The binder covers a patch of the bacillithiol system redox-active protein YtxJ, from Bacteroidota, where a helix lies beside several loops. The helix offers small polar side chains, an isoleucine and an arginine, while one loop presents a histidine, a phenylalanine and an aspartate in a row.

Target sequence: MNWINLTEEAQLEEINKNSAVKPQVIFKHSTRCSISKTAWNRVEKSDNLPDADYYYLDLITYRDISNKIPEIYGIEHESPQVIVIKDGKASYDADHFDITVDDLSEAIA

Starting minibinder, 63 residues: NHKSYRELQLEKMLKFLAEGMRLNGKSEKEIAEGLKIIYELWKANKGRITKKLIAEFDRVIKQ

Modelled complex:
Amino acid sequence: MNWINLTEEAQLEEINKNSAVKPQVIFKHSTRCSISKTAWNRVEKSDNLPDADYYYLDLITYRDISNKIPEIYGIEHESPQVIVIKDGKASYDADHFDITVDDLSEAIA
Amino acid sequence: NHKSYRELQLEKMLKFLAEGMRLNGKSEKEIAEGLKIIYELWKANKGRITKKLIAEFDRVIKQ
Repeated sequence: MNWINLTEEAQLEEINKNSAVKPQVIFKHSTRCSISKTAWNRVEKSDNLPDADYYYLDLITYRDISNKIPEIYGIEHESPQVIVIKDGKASYDADHFDITVDDLSEAIA
Repeated sequence: NHKSYRELQLEKMLKFLAEGMRLNGKSEKEIAEGLKIIYELWKANKGRITKKLIAEFDRVIKQ
């Protein structure tokens, strides 16, 4: 599966717009955090996640983008965190040990 | 067979810890030691998953 790097604020507008047509998934990764590396490995290594647009956000490099997500969707920031966006709303989020492929797959479908 | 919410959380957390430690090349002996450290801290915090426990969790995976 292909992960799109989330590196520009304009992409958040695209994500929100496209969420009306296709699920949008954002994985917020703290690249120096071992919990985040473990959660990322679970998700990135999976070959059975449903059809969606998958975005990878490096929290350390793109903190400004990371800070906008709670403002847009009314969710609390966590690191690591995975967020599923449908119809302009965060329909699901999970963080830390709760990030599993099975739960994510169910939330996307 | 009725595990409490906190016991189910513990199992999920310890499974995640072992997975993270294996990803970082830790031996089974090191993993057993890490599981014990985190379990004792979880017990000392009366089964609560605090920010302090999360910080120690991350440290245990790294070392």

Every structure and every effect on binding here is computed by a predictive model, and none is measured.

On the binder's helix 1, F16 nestles among target I35, T38, A39, R42, H96 and F97. Binder K12 and E19 form salt bridges with target D98 and R42, respectively, and binder L23 rests on target T38 and N41. On helix 3, D58 hydrogen-bonds to the backbone of target S34 and I35, while I61 and K62 lie against target S34. Binder M13, I49, I54 and F57 gather around target F97.

Each step makes substitutions in the running best, which at first is this starting design.

## Step 1: G20→S and L23→Y

Together, G20→S and L23→Y on helix 1 give a poorer predicted binder. Serine hydrogen-bonds to target T38, which glycine only grazes, but tyrosine gives up leucine's contact with T38 and keeps just target N41. A new hydrogen bond does not guarantee a better interface, and neither substitution is kept.

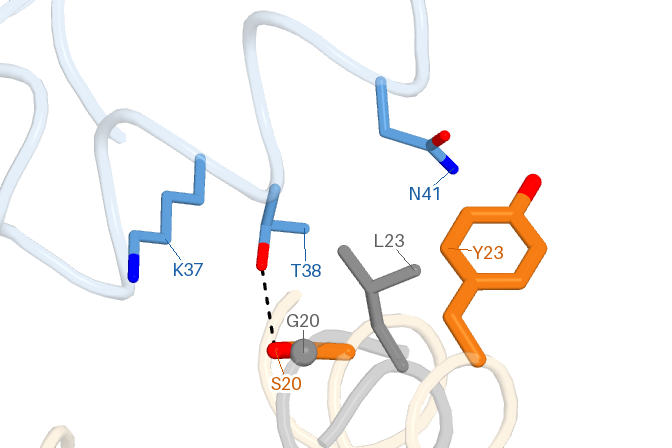
G20→S and L23→Y near target K37, T38 and N41, with old side chains gray, new ones orange and target residues blue. In every panel, a dashed line is a polar contact in that particular model; the text counts only contacts that most of the models share.

## Step 2: F16→Y and D58→T

With F16→Y and D58→T, the design is expected to be a far weaker binder and is dropped. It cannot be placed reliably on the target, so only the old contacts offer clues. A hydroxyl may fit badly in the niche around binder F16, and threonine lacks the carboxylate with which D58 meets the target backbone. Either could be responsible.

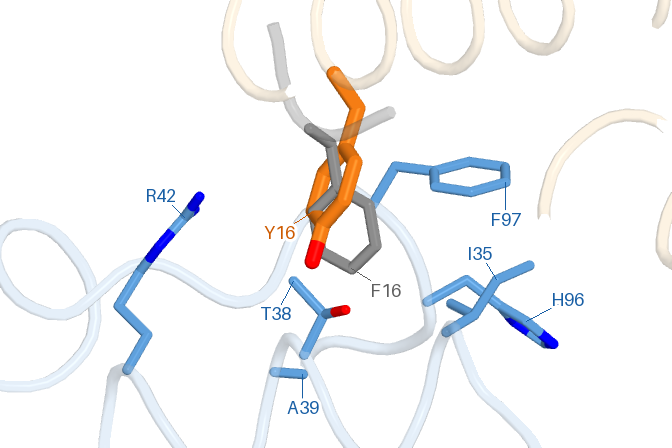
F16→Y with target I35, T38, A39, R42, H96 and F97.

## Step 3: G20→H and D58→E

The pair G20→H and D58→E is far inferior by the score, and the start remains the running best. No trustworthy model of the complex emerges. Histidine may be too bulky where glycine sits close to target T38, but glutamate also lengthens the side chain facing target S34 and I35, so the effects cannot be separated.

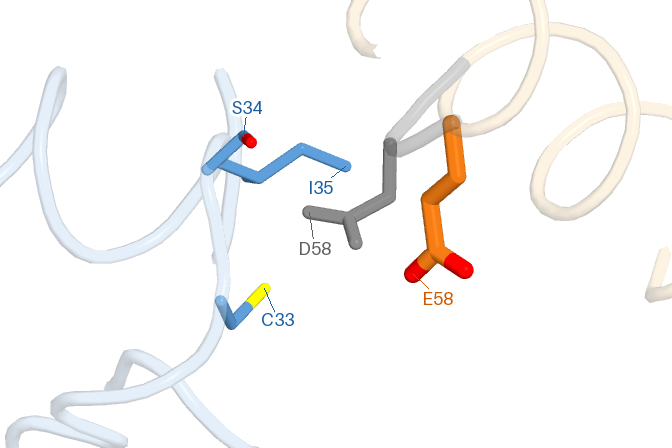
D58→E beside target C33, S34 and I35.

## Step 4: F16→Q

F16→Q alone makes a far poorer predicted binder and is discarded. Its position on the target becomes uncertain. Phenylalanine spans the target helix and the loop carrying H96 and F97, and a flexible, polar glutamine probably cannot replace that broad nonpolar surface.

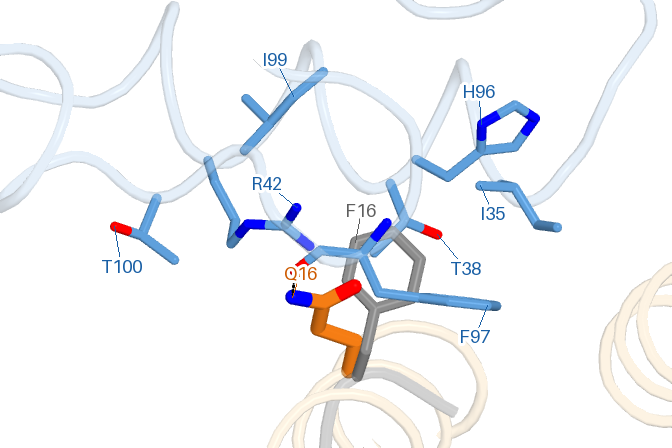
F16→Q amid target residues including I35, T38, R42, H96 and F97.

## Step 5: M13→F and G34→K

Predicted binding is essentially unchanged by M13→F and G34→K, so neither is adopted. Binder position 34, on helix 2, has no lasting target contact either way. F13 keeps methionine's contact with target F97 and adds target I35. Elsewhere, binder L17, K51 and I54 find new partners, while I49 and I54 leave target F97 and the salt bridge from K12 to target D98 breaks. Gains and losses seem to cancel.

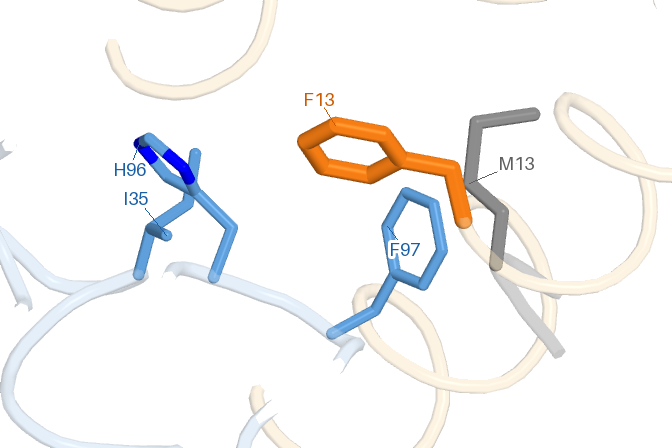
M13→F next to target I35, H96 and F97.

## Step 6: I61→N

I61→N, on helix 3, is expected to give a weaker binder and is not kept. Isoleucine leans on target S34, whereas asparagine holds no consistent contact. Binder D58 also loses its hydrogen bonds to the backbone of target S34 and I35, suggesting that packing at position 61 helps hold that polar contact in place.

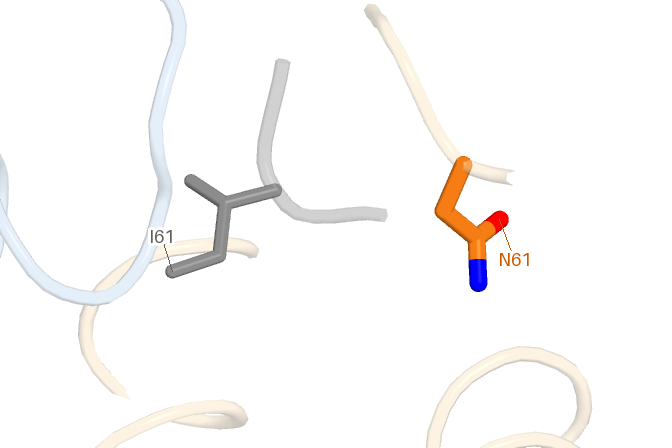
I61→N, with the old binder overlaid on the new pose and no target residue near enough to draw.

## Step 7: L23→G and I61→H

Combining L23→G with I61→H yields a design inferior by the score. Histidine hydrogen-bonds to target S34 and T38, but glycine gives up leucine's packing against target T38 and N41, and binder I49 and I54 slip off target F97. The lost packing may outweigh the new polar contacts. The running best stands.

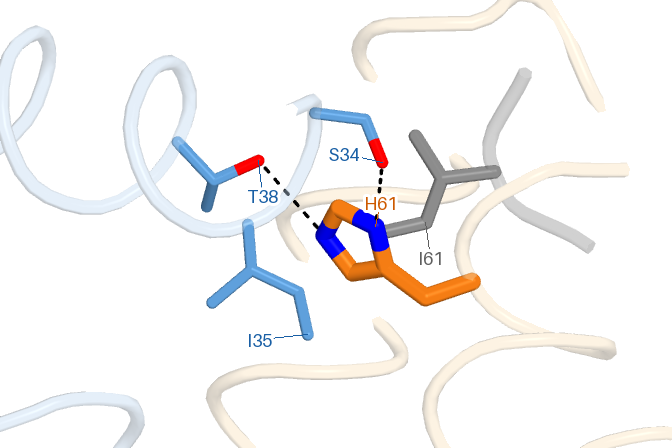
I61→H alongside target S34, I35 and T38.

## Step 8: M13→F and D58→E

M13→F with D58→E is a poorer predicted binder and is set aside. The local contacts do not explain this: F13 still meets target F97, and E58 retains the backbone hydrogen bonds to target S34 and I35. The cost may lie farther off, where binder E19 loses packing against target T38 and R42, and binder I54 leaves target F97.

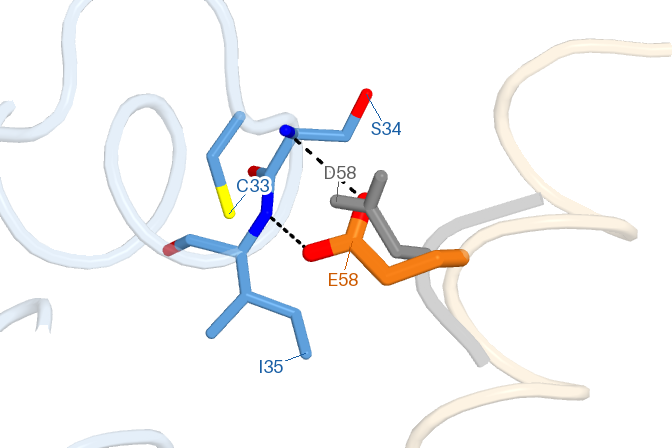
D58→E with target C33, S34 and I35.

## Step 9: K12→F and I54→Y

After K12→F and I54→Y, a weaker binder is expected, and neither is retained. Tyrosine reaches target I35 and H96 as well as F97, isoleucine's partner. Phenylalanine, however, only skims target D98, where lysine forms a salt bridge. Leaving that acid without its charged partner plausibly costs more than the added packing returns.

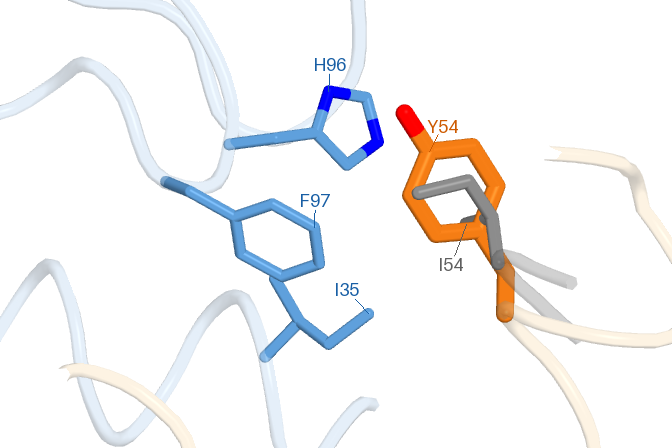
I54→Y near target I35, H96 and F97.

## Step 10: Q9→R and G20→A

Q9→R and G20→A, both on helix 1, produce a better predicted binder, which becomes the running best. Glutamine makes no regular contact, while arginine forms a salt bridge with target D98. Alanine sets a methyl group against target T38 and generally favors a helix more than glycine does. Binder D58 also trades its bond to the backbone of target I35 for another to target S34. Either substitution, or both, may supply the gain.

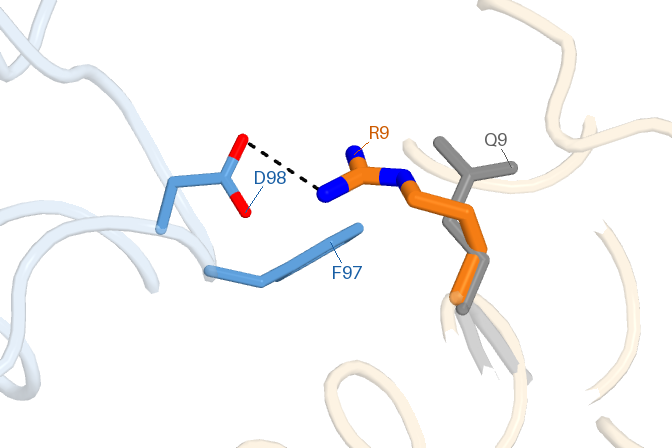
Q9→R beside target F97 and D98.

## Step 11: I49→F and F57→Y

I49→F and F57→Y leave the design inferior by the score, so both are dropped. In a binder loop, I49 brushes target F97, but phenylalanine finds no stable contact there. On helix 3, tyrosine keeps target F97 and loses target I35, while binder D58 loses a hydrogen bond to target S34. The larger side chains bring no added contact of their own.

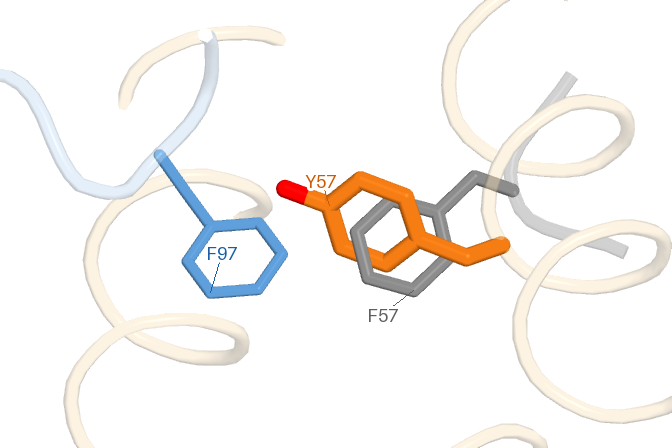
F57→Y near target F97, with the old binder overlaid on the new pose.

## Step 12: R9→M and K51→R

The design carrying R9→M and K51→R is a poorer predicted binder and is not taken forward. Methionine is long but uncharged, so the salt bridge to target D98 disappears. Binder position 51 engages the target neither before nor after, which makes the lost charge at position 9 the likelier cause.

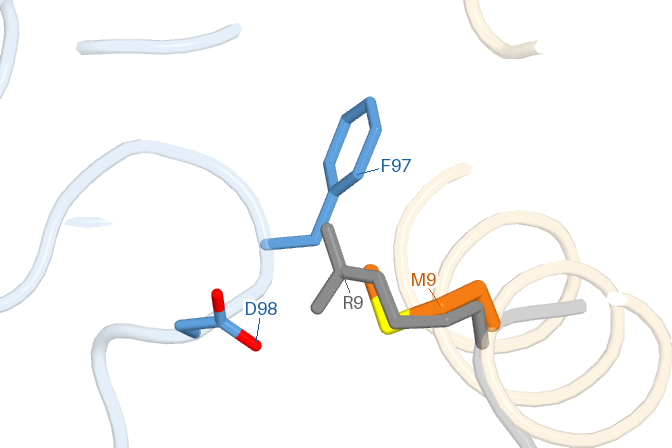
R9→M with target F97 and D98.

## Step 13: D58→E

On its own, D58→E is superior by the score and joins the running best. Glutamate preserves aspartate's hydrogen bonds to target S34, and its longer chain also rests against that residue, a plausible source of the gain. The same substitution belongs to poorer predicted binders in steps 3 and 8, but there it has other companions and lacks binder R9 and A20. A combination's result need not describe each member.

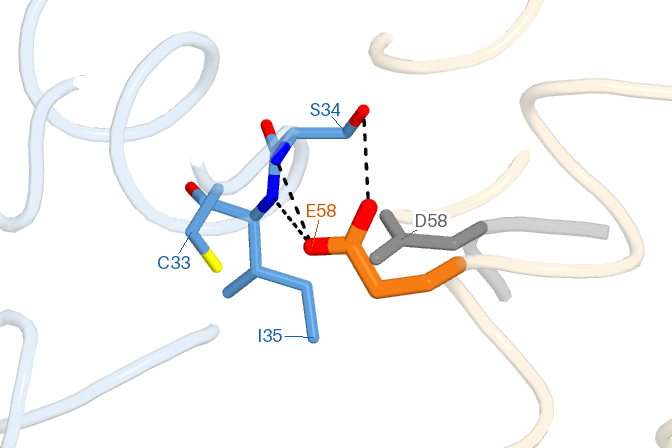
D58→E next to target C33, S34 and I35.

## Step 14: M13→F, K51→R and F57→A

With M13→F, K51→R and F57→A, the design is expected to be a stronger binder, and all three are carried forward. F13 maintains the contact with target F97, and R51 forms a salt bridge with target E78 that is absent in step 12. Alanine gives up phenylalanine's contact with target I35, but binder I61 now meets that residue. Binder I54 also reaches target H96, and binder K62 hydrogen-bonds to the backbone of target R32. Adding one ring while removing another may let helix 3 settle differently, though no substitution can be credited alone.

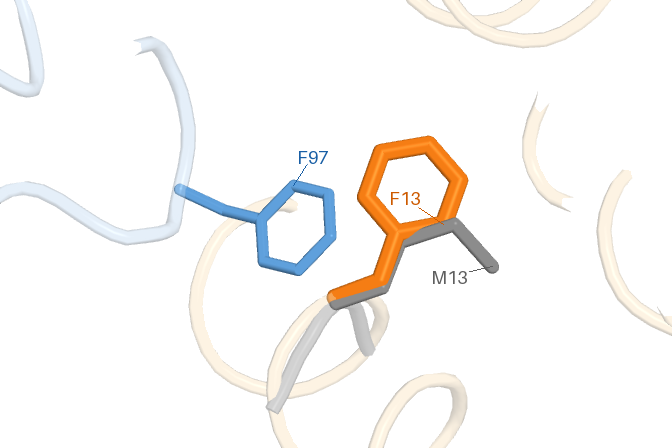
M13→F beside target F97.

## Step 15: E19→H and E58→D

E19→H with E58→D gives a far poorer predicted binder, and the running best holds. Histidine loses glutamate's salt bridge and packing with target R42 and scarcely reaches target T38. Aspartate keeps the backbone hydrogen bonds but no longer touches target C33. Binder K12 also loses a salt bridge to target D103, and binder F16 leaves target H96. The broken pairing with R42 probably matters, compounded by the shorter acid at position 58.

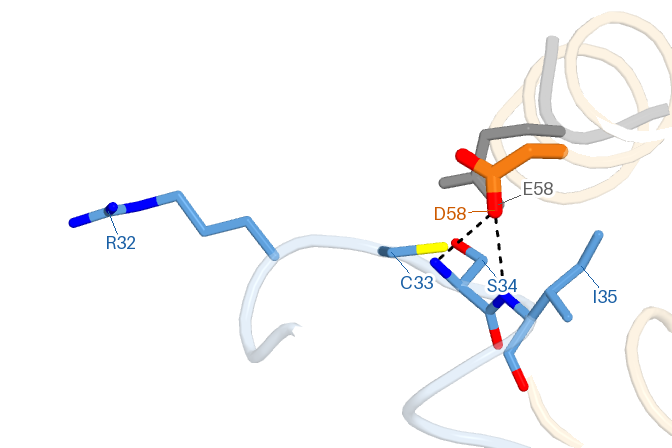
E58→D with target R32, C33, S34 and I35.

## Step 16: R51→M, I54→V and E58→K

R51→M, I54→V and E58→K, all on helix 3, are together far inferior by the score and are rejected. Methionine cannot form the salt bridge to target E78, the shorter valine loses target H96, and lysine touches target I35 without glutamate's backbone hydrogen bonds. Backbone NH groups at the start of a helix suit an acceptor, so a positive donor is probably mismatched here, though all three losses may contribute.

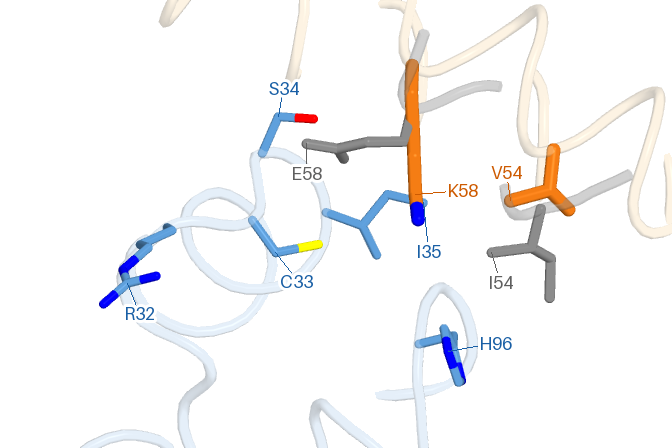
E58→K and I54→V with target R32, C33, S34, I35 and H96.

## What this target wants from a binder

The overall best is the design from step 14, a far better predicted binder than the start. It carries Q9→R, M13→F, G20→A, K51→R, F57→A and D58→E.

Final sequence: NHKSYRELRLEKFLKFLAEAMRLNGKSEKEIAEGLKIIYELWKANKGRITRKLIAEAERVIKQ

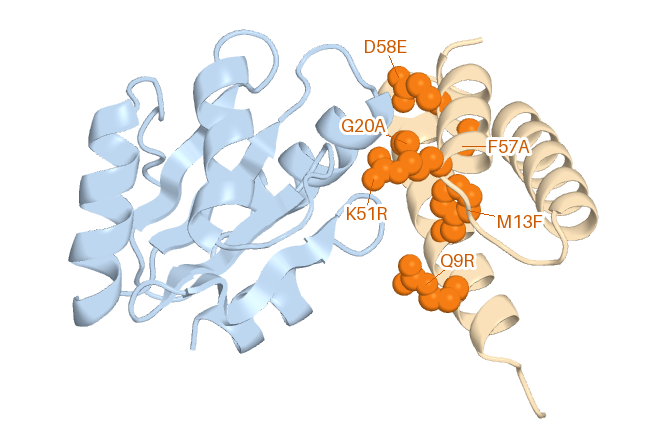
The whole final complex, with the target pale blue, the binder pale orange and side chains that differ from the start as orange spheres.

The predictions favor a nonpolar center built on binder F16, which bridges the target helix and target H96 and F97. Around it, binder F13 and I49 meet target F97, I54 meets target H96, and I61 covers target S34 and I35. Binder A20 and L23, one small and one larger nonpolar side chain, cover target T38. In this arrangement, position 57 needs no ring.

Around that center, the predictions favor complementary charges: binder R9 and K12 toward target D98, with K12 also reaching target D103, binder R51 toward target E78, and binder E19 toward target R42. Binder position 58 is best served by an acid facing the backbone of target S34 and I35, with glutamate preferred once R9 and A20 are present.

The clearest things to avoid are polar amides in place of binder F16 or I61, since each weakens predicted binding on its own. On the less direct evidence of combined substitutions, the predictions also disfavor bulk at position 20, removing the acid at position 58, and giving up a salt bridge for a hydrophobic side chain.